The target was WcvA, from Gammaproteobacteria.

Target sequence: MKYLVTGVAGFIGSQVVARLCALGHQVIGIDNLNDYYDVNLKLARLDEINPLTTFQFIEMEVLLHYLKSNNLIKLYT

Starting antibody Fv, with heavy (HC) and light (LC) chains each numbered sequentially: VH: EVQLVESGGVLVKPGGSLKLSCAASGFTSSAGYTSWVRQTPEKRLEWVATITYSGSYIYYTDDVKGRFTVSRDNARNNLFLQMSHLRSEDTGIYYCSRLSYRSHKFFWGRGTTLTVSS VL: DIQMTQSPTSLSVSVGETVTITCRISENFPFTVAWYQQKEGKSPQLLVYAVSFLADGVPSRFSGSGSGTQYSLKINSLQSEDFGNYYCQHYKGFRLTFGGGTKVEIK

A model of the two together, with the target as the first chain:
């Protein structure tokens, strides 16, 4: 089964990704990597889940650009 | 300015050992995994190994398993490639390359040249 | 394992021509596809990342595109400084994968 998970660099999100991958699911994860606090903690969590062979991380602005460029979404400003 | 500088490449006899270094500077974030990539004399680019920032995960291409070891010293922003049992097919230019999760792009060093020949 | 097949292997073209280099990838959604230019004696230089983002300082005559399993680098109105080797690249997990390269020579 395929899942889309947001906030994957967060404490809960990274654990959800690890669990879904351990159950054999495919996971696409999104995060904007905001650094209001300590962005290095978010990036350390990404380092732990990015190795999972059924996981793919997409940074939110890169995803939004892809979707807009292919006319898949409209963005409000 | 972000920079990656590889060093330590020299001429080595087959069966020899060598340690390459990669010094990182100018990065405002310490995250993102770093890879060793080599370019053969035929100009092919080949992935060699990847290490996460924490060092908790290290992966090697099959050709180098058991012969190469990656390590890092995050306090000094250094990455190392310890090579042993070198073969002629290990000849090439060795680059370190660091991932940015924010952009999904890699920063590359200038490379250091290893020649394995009698 | 992910396979990347880059074509053509070489091109001989005149200044002002349009060049297209293609990379076929054995993966769905390879959104991390990047393109590099390498001039003799230099390291690879990023041209395009994440399929279609142009790297800073790269002339607008370069563009990347693609979807599914097929991705392209296009050089409009090729200039004399554009000769060299070109590579596609993808990454997933820990593994980086590169195309075999395309040598672009100016006639």
């Amino acid at each position: 089964m395929k899942y889309l998970v947001t906030g994957v660099a967060g404490f809960i999100g990274s654990q959800v990704v690890a669990r879904l991958c351990a159950l054999g699911h495919q996971v696409i994860g999104i995060d904007n990597l905001n650094d209001y606090y300590d962005v290095n903690l978010k990036l350390a969590r990404l380092d732990e889940i990015n190795p999972l062979t059924t996981f793919q991380f997409i940074e939110m602005e890169v995803l939004l650009h892809y979707l807009k460029s292919n006319n898949l979404i409209k963005l409000y400003t | 300015e972000v920079q990656l500088v590889e060093s330590g490449g020299v001429l080595v006899k087959p069966g020899g050992s060598l340690k390459l270094s990669c010094a990182a500077s100018g990065f405002t974030s310490s995250a993102g995994y770093t890879s060793w990539v080599r370019q053969t004399p035929e100009k092919r680019l080949e992935w060699v190994a990847t290490i996460t920032y924490s060092g908790s995960y290290i992966y090697y291409t099959d050709d180098v398993k058991g012969r190469f070891t990656v390590s890092r010293d995050n306090a000094r922003n250094n990455l190392f490639l310890q090579m042993s049992h070198l073969r002629s097919e290990d000849t090439g230019i060795y680059y370190c390359s660091r991932l940015s999760y924010r952009s999904h792009k890699f920063f590359w060093g200038r490379g250091t040249t290893l020649t394995v020949s009698s | 394992d992910i396979q990347m097949t880059q074509s053509p292997t070489s091109l001989s073209v005149s200044v002002g021509e349009t060049v297209t280099i293609t990379c076929r990838i054995s993966e769905n959604f390879p959104f991390t596809v990047a393109w590099y230019q390498q001039k003799e004696g230099k390291s690879p230089q990023l041209l395009v990342y994440a399929v279609s983002f142009l790297a800073d300082g790269v002339p607008s005559r370069f563009s990347g595109s693609g979807s599914g399993t097929q991705y392209s680098l296009k050089i409009n109105s090729l200039q004399s400084e554009d000769f060299g080797n070109y590579y596609c690249q993808h990454y997933k997990g820990f593994r980086l994968t590169f195309g075999g390269g395309t040598k672009v020579e100016i006639k």

All structures and binding effects described here were computed and would need to be confirmed by experiment.

The LC F53L mutation had a positive predicted effect on binding. In CDR-L2, the phenylalanine had rested against Val62 and His65 of a target helix. Leucine kept His65 and exchanged Val62 for Tyr66, while neighbouring LC Ser52 gained a hydrogen bond to the target's Asn70. The smaller, more flexible side chain may have let the loop settle better along this helix. This mutant became the running best.

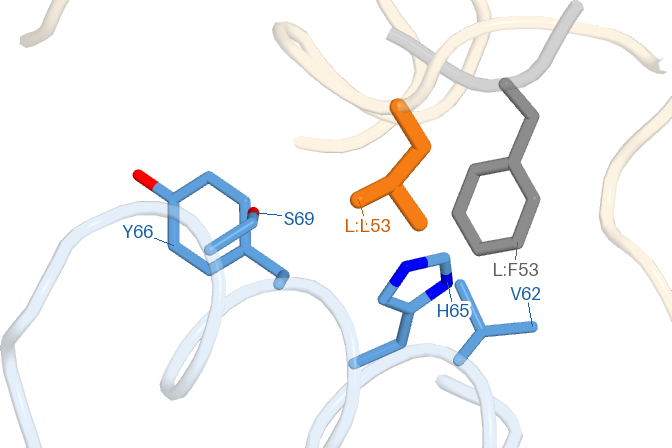
LC F53L beside target Val62, His65, Tyr66 and Ser69, with the old side chain in gray, the new one in orange and the target's residues in blue. Throughout, dashed lines are the polar contacts of just the one model drawn; the text goes by what most predictions agree on, which may be fewer bonds.

HC Y53R+H104N was expected to reduce affinity. In CDR-H2, HC Arg53 kept the backbone hydrogen bond to target Asp47 and added contacts with Asn40 and Leu43. In CDR-H3, HC His104 had lain across the target's Phe57, Ile58, Glu59 and Val62. Asparagine formed hydrogen bonds to the strand's backbone but packed only against Ile58. The extra polar bonds may not have repaid the loss of the ring, although neither mutation was tested alone.

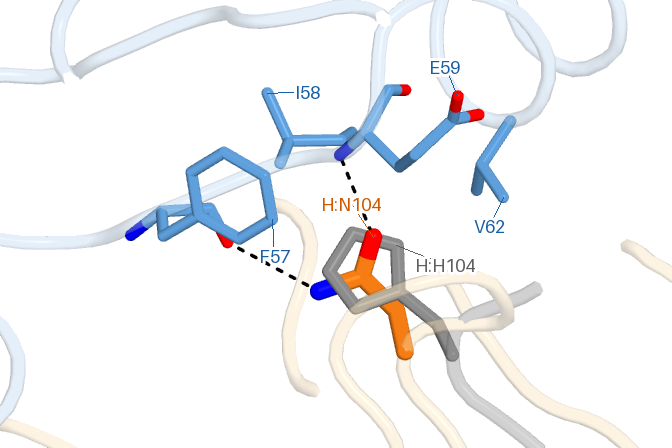
HC H104N with target Phe57, Ile58, Glu59 and Val62.

For HC T52D+R102I combined with LC L53G, the predicted effect was negative. HC Asp52 largely gave up threonine's contact with target Asp47, plausibly through repulsion between like charges. HC Ile102 met Leu43, whereas arginine had only grazed the surface around Leu33 and Glu59. LC Gly53, lacking a side chain, lost His65 and Tyr66. The antibody shifted on the target, and the hydrogen bonds from HC Tyr53 to Asp47 and from HC His104 to Glu59 disappeared.

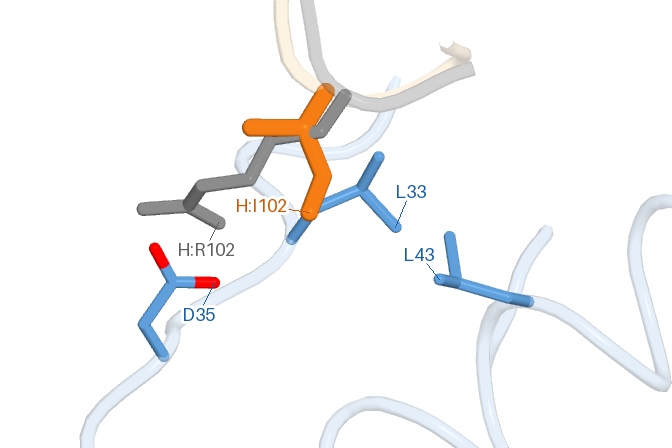
HC R102I near target Leu33, Asp35 and Leu43, with the old binder laid onto the new pose.

A large drop in affinity was predicted for LC L53V. Valine still touched target His65 but no longer packed against Tyr66. The LC Ser52 hydrogen bond to Asn70 was lost, as was the contact of LC Phe31 with Val62. Hydrophobicity alone was evidently insufficient here, and the shorter, beta-branched side chain probably lacked leucine's reach.

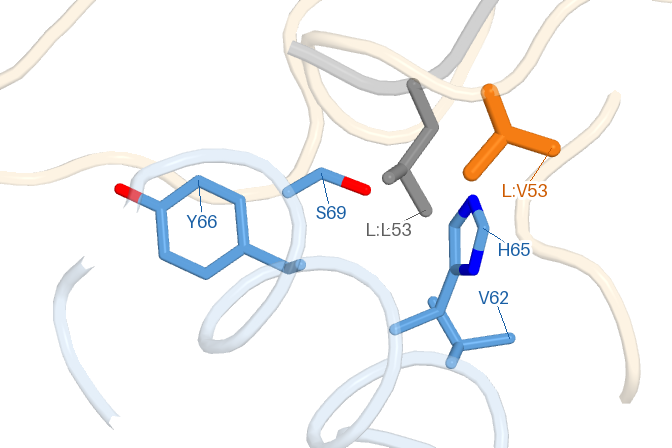
LC L53V with target Val62, His65, Tyr66 and Ser69.

HC Y59F+LC F31L left predicted affinity essentially unchanged, and the running best was retained. HC Phe59 lay against target Pro51 just as tyrosine had, suggesting that the hydroxyl contributed little. In CDR-L1, LC Leu31 preserved the contacts with Ile58, Leu63 and Tyr66 but lost Val62. New packing by LC Pro30 and LC Thr32 may have compensated.

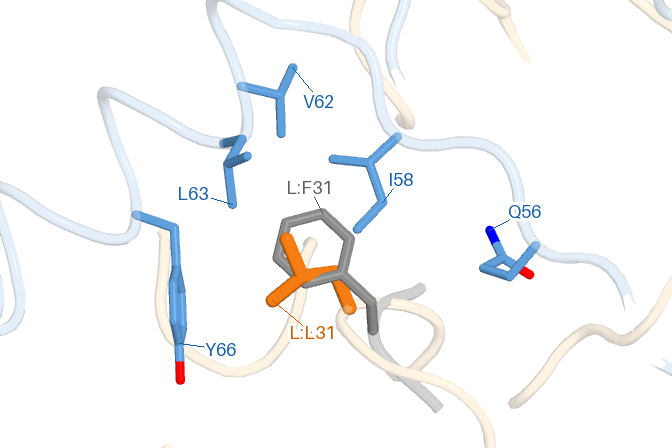
LC F31L among target Gln56, Ile58, Val62, Leu63 and Tyr66.

The predicted effect of HC H104N+LC G93R was strongly negative. The complex could not be modelled with confidence, so the new contacts were unknown. HC His104 had both packed on the target strand and bonded to its backbone, while LC Gly93 in CDR-L3 had sat at the edge of Asn50. A bulky arginine might have crowded that spot, adding to any cost of removing the histidine.

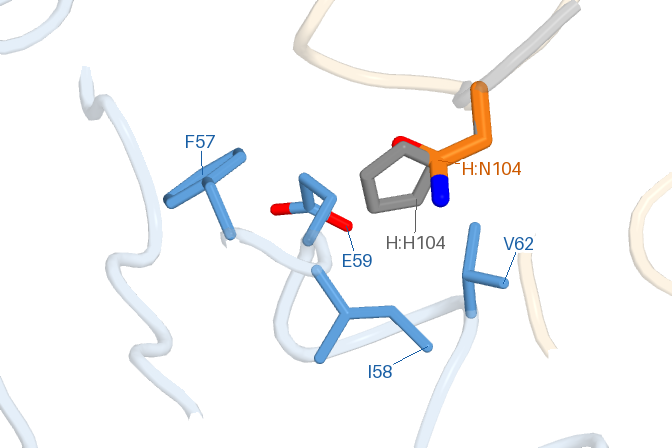
HC H104N with target Phe57, Ile58, Glu59 and Val62.

HC S29M+Y101V together with LC V51W was expected to reduce affinity sharply. In CDR-H3, HC Tyr101 had packed against target Leu43 and Leu46 and formed hydrogen bonds to Asp47 and Asn50. Valine could offer neither that reach nor a hydroxyl, and met only Phe57. HC Met29 found no stable partner. LC Trp51 extended valine's contact with Tyr66 to His65 and Ser69, but the binding orientation moved, and LC Ser52 lost Asn70 while LC Leu53 lost Tyr66. Removing the tyrosine was a plausible cause, though the tryptophan's bulk could also have contributed.

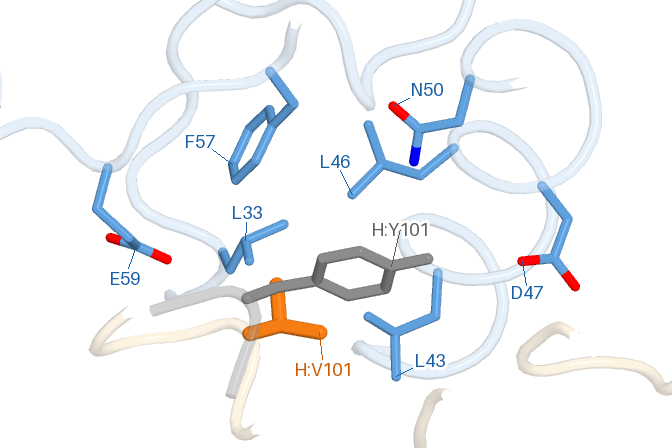
HC Y101V with target Leu33, Leu43, Leu46, Asp47, Asn50, Phe57 and Glu59.

With LC A50P+S52Q, predicted affinity fell. LC Ser52 had formed a hydrogen bond to target Asn70, whereas the longer glutamine merely brushed His65 and Ser69. LC Pro50, like alanine, made only marginal contact, but its rigid backbone may have reshaped CDR-L2. Farther away, HC His104 lost its bond to Glu59, and both it and LC Phe31 lost Val62.

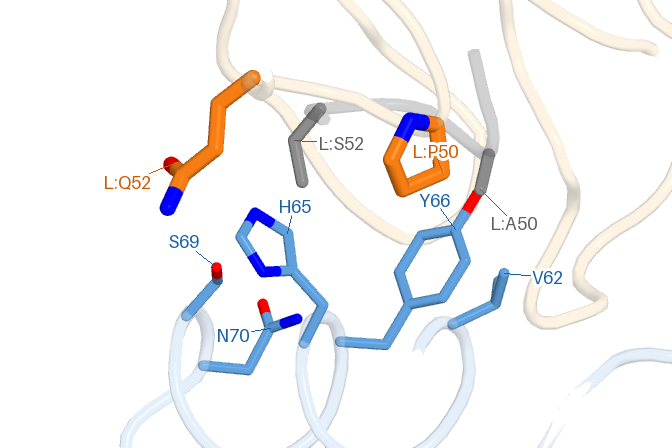
LC S52Q and A50P with target Val62, His65, Tyr66, Ser69 and Asn70.

HC Y53E+R102I had a negative predicted effect. HC Glu53 lost the backbone hydrogen bond to target Asp47 and brought a negative charge toward that acidic residue. HC Ile102 packed against Leu33 but removed a positive charge from the vicinity of Glu59. The antibody was displaced, and the hydrogen bonds from HC Tyr101 to Asp47 and from LC Ser52 to Asn70 broke. Both mutations plausibly worsened the charge match.

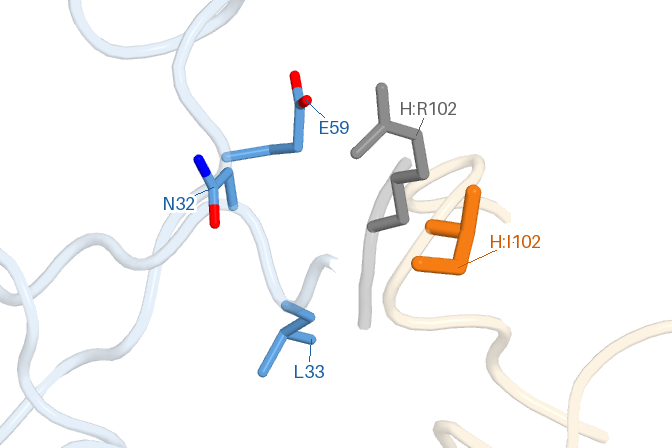
HC R102I with target Asn32, Leu33 and Glu59.

The HC Y53F+R102K mutant was expected to enhance affinity greatly. HC Phe53 retained the backbone hydrogen bond to target Asp47 and also packed against Asn40 and Leu43. Where arginine had made only glancing contacts, HC Lys102 formed a salt bridge with Glu59 and a hydrogen bond to the Asn32 backbone. Its compact ammonium group may have fitted this polar site better than a broad guanidinium. LC Pro30 and LC Gly93 also gained backbone hydrogen bonds, to Gln56 and Asn50 respectively. The two contributions could not be separated, and both mutations were carried into the new running best.

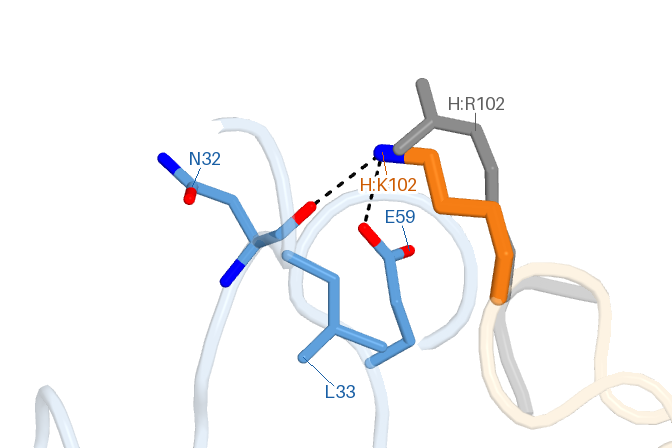
HC R102K with target Asn32, Leu33 and Glu59.

HC T52N was predicted to reduce affinity. Asparagine replaced threonine's packing on target Asp47 with a hydrogen bond to its backbone, and HC Gly32 and HC Ser54 gained bonds to Asp47 and Glu48 respectively. However, HC Phe53 lost Asn40 and Leu43, and HC Ser54 lost its backbone bond to Asp47. The new polar contacts apparently came at the expense of the loop's fit against the helix.

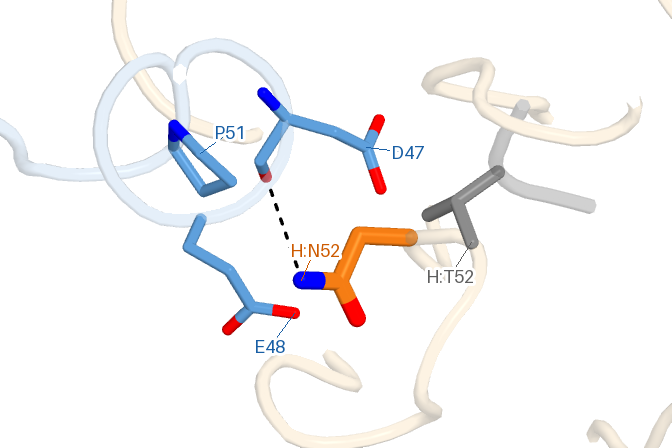
HC T52N with target Asp47, Glu48 and Pro51.

For HC Y33F+S103T plus LC F29Q, the predicted effect was markedly negative. All three positions were peripheral. HC Phe33 lost tyrosine's faint contact with target Asn50, while HC Thr103 and LC Gln29 only skimmed Val62 and Gln56, as their predecessors had. Yet the backbone hydrogen bonds of HC Phe53, LC Pro30 and LC Gly93 all vanished, which suggested an indirect effect on loop shape.

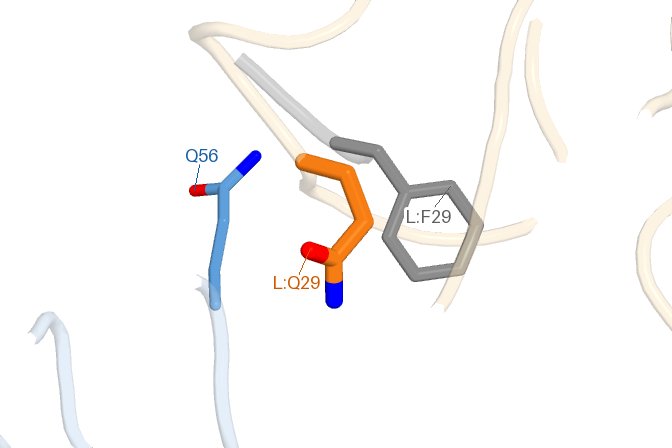
LC F29Q beside target Gln56.

Lower affinity was also predicted for HC T52V. Valine, nearly identical to threonine in shape, still packed on target Asp47. Target Asn50 gained a hydrogen bond from HC Tyr101 and lost one from LC Gly93. These contacts did not clearly explain the decline, though a small hydroxyl-bearing residue may suit the acidic surroundings better than a purely nonpolar one.

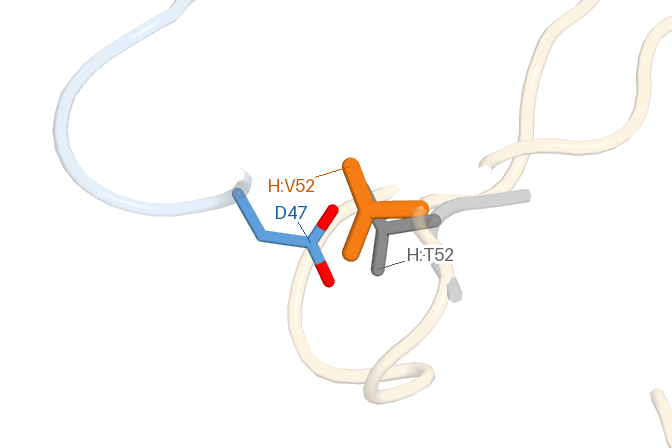
HC T52V beside target Asp47.

LC F29L+T32N+Y49F had a positive predicted effect. LC Leu29 gave up a marginal contact with target Gln56, LC Asn32 stayed on that residue's fringe as threonine had, and the framework residue LC Phe49 came just within reach of Val62. The clearest change was that LC Phe31 regained its packing against Val62. The benefit was probably indirect and could not be assigned to one mutation. This mutant became the running best.

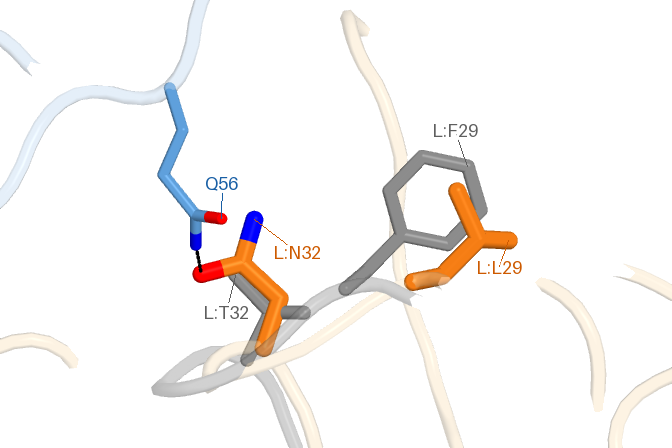
LC F29L and T32N beside target Gln56.

HC T52S+S100D+K102R was expected to reduce affinity substantially. HC Arg102 formed hydrogen bonds to the backbone of target Asn32 and Leu33, but lacked lysine's salt bridge with Glu59 and its bond to Asn34. HC Ser52 added a hydrogen bond to Asp47, while HC Tyr57 lost one to Glu48 and LC Gly93 lost one to Asn50. HC Asp100, like serine, made no lasting contact, though it added negative charge facing an acidic target. The result was consistent with a preference for lysine at HC position 102, without isolating it.

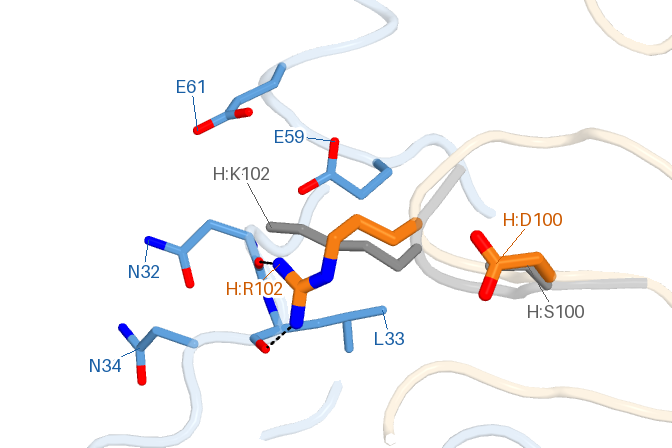
HC K102R and S100D with target Asn32, Leu33, Asn34, Glu59 and Glu61.

The best design overall combined HC Y53F+R102K with LC F29L+T32N+Y49F+F53L. Its interface was modelled with confidence, and its predicted binding was far better than that of the starting antibody.

Final sequence: VH: EVQLVESGGVLVKPGGSLKLSCAASGFTSSAGYTSWVRQTPEKRLEWVATITFSGSYIYYTDDVKGRFTVSRDNARNNLFLQMSHLRSEDTGIYYCSRLSYKSHKFFWGRGTTLTVSS VL: DIQMTQSPTSLSVSVGETVTITCRISENLPFNVAWYQQKEGKSPQLLVFAVSLLADGVPSRFSGSGSGTQYSLKINSLQSEDFGNYYCQHYKGFRLTFGGGTKVEIK

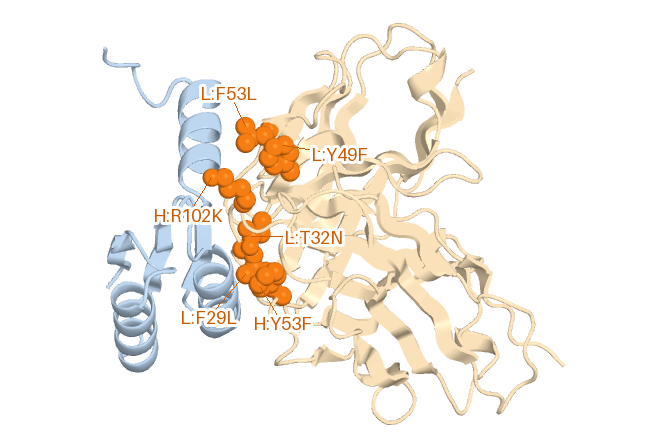
The whole final complex, with the target in pale blue, the binder in pale orange and the side chains that differ from the start as orange spheres.

Against the WcvA helix bearing Leu43 and Asp47, the predictions favored aromatic residues, with HC Phe53 packing and HC Tyr101 both packing and hydrogen bonding, supported by threonine at HC position 52. Around target Glu59 they favored HC Lys102 for a salt bridge and HC His104 for ring packing and a backbone bond. Along the helix from Val62 to Asn70, they favored hydrophobic cover from LC Phe31, the reach of LC Leu53 and the small polar LC Ser52. Backbone bonds from LC Pro30 and LC Gly93 to target Gln56 and Asn50 completed the modelled interface.

The predictions disfavored shortening LC Leu53 or replacing HC Thr52. On the less direct evidence of combined mutations, they also disfavored acidic residues near target Asp47, loss of the rings at HC positions 101 and 104, and bulk at LC position 93. Extra hydrogen bonds tended not to improve predicted affinity when they displaced established packing or charge pairing.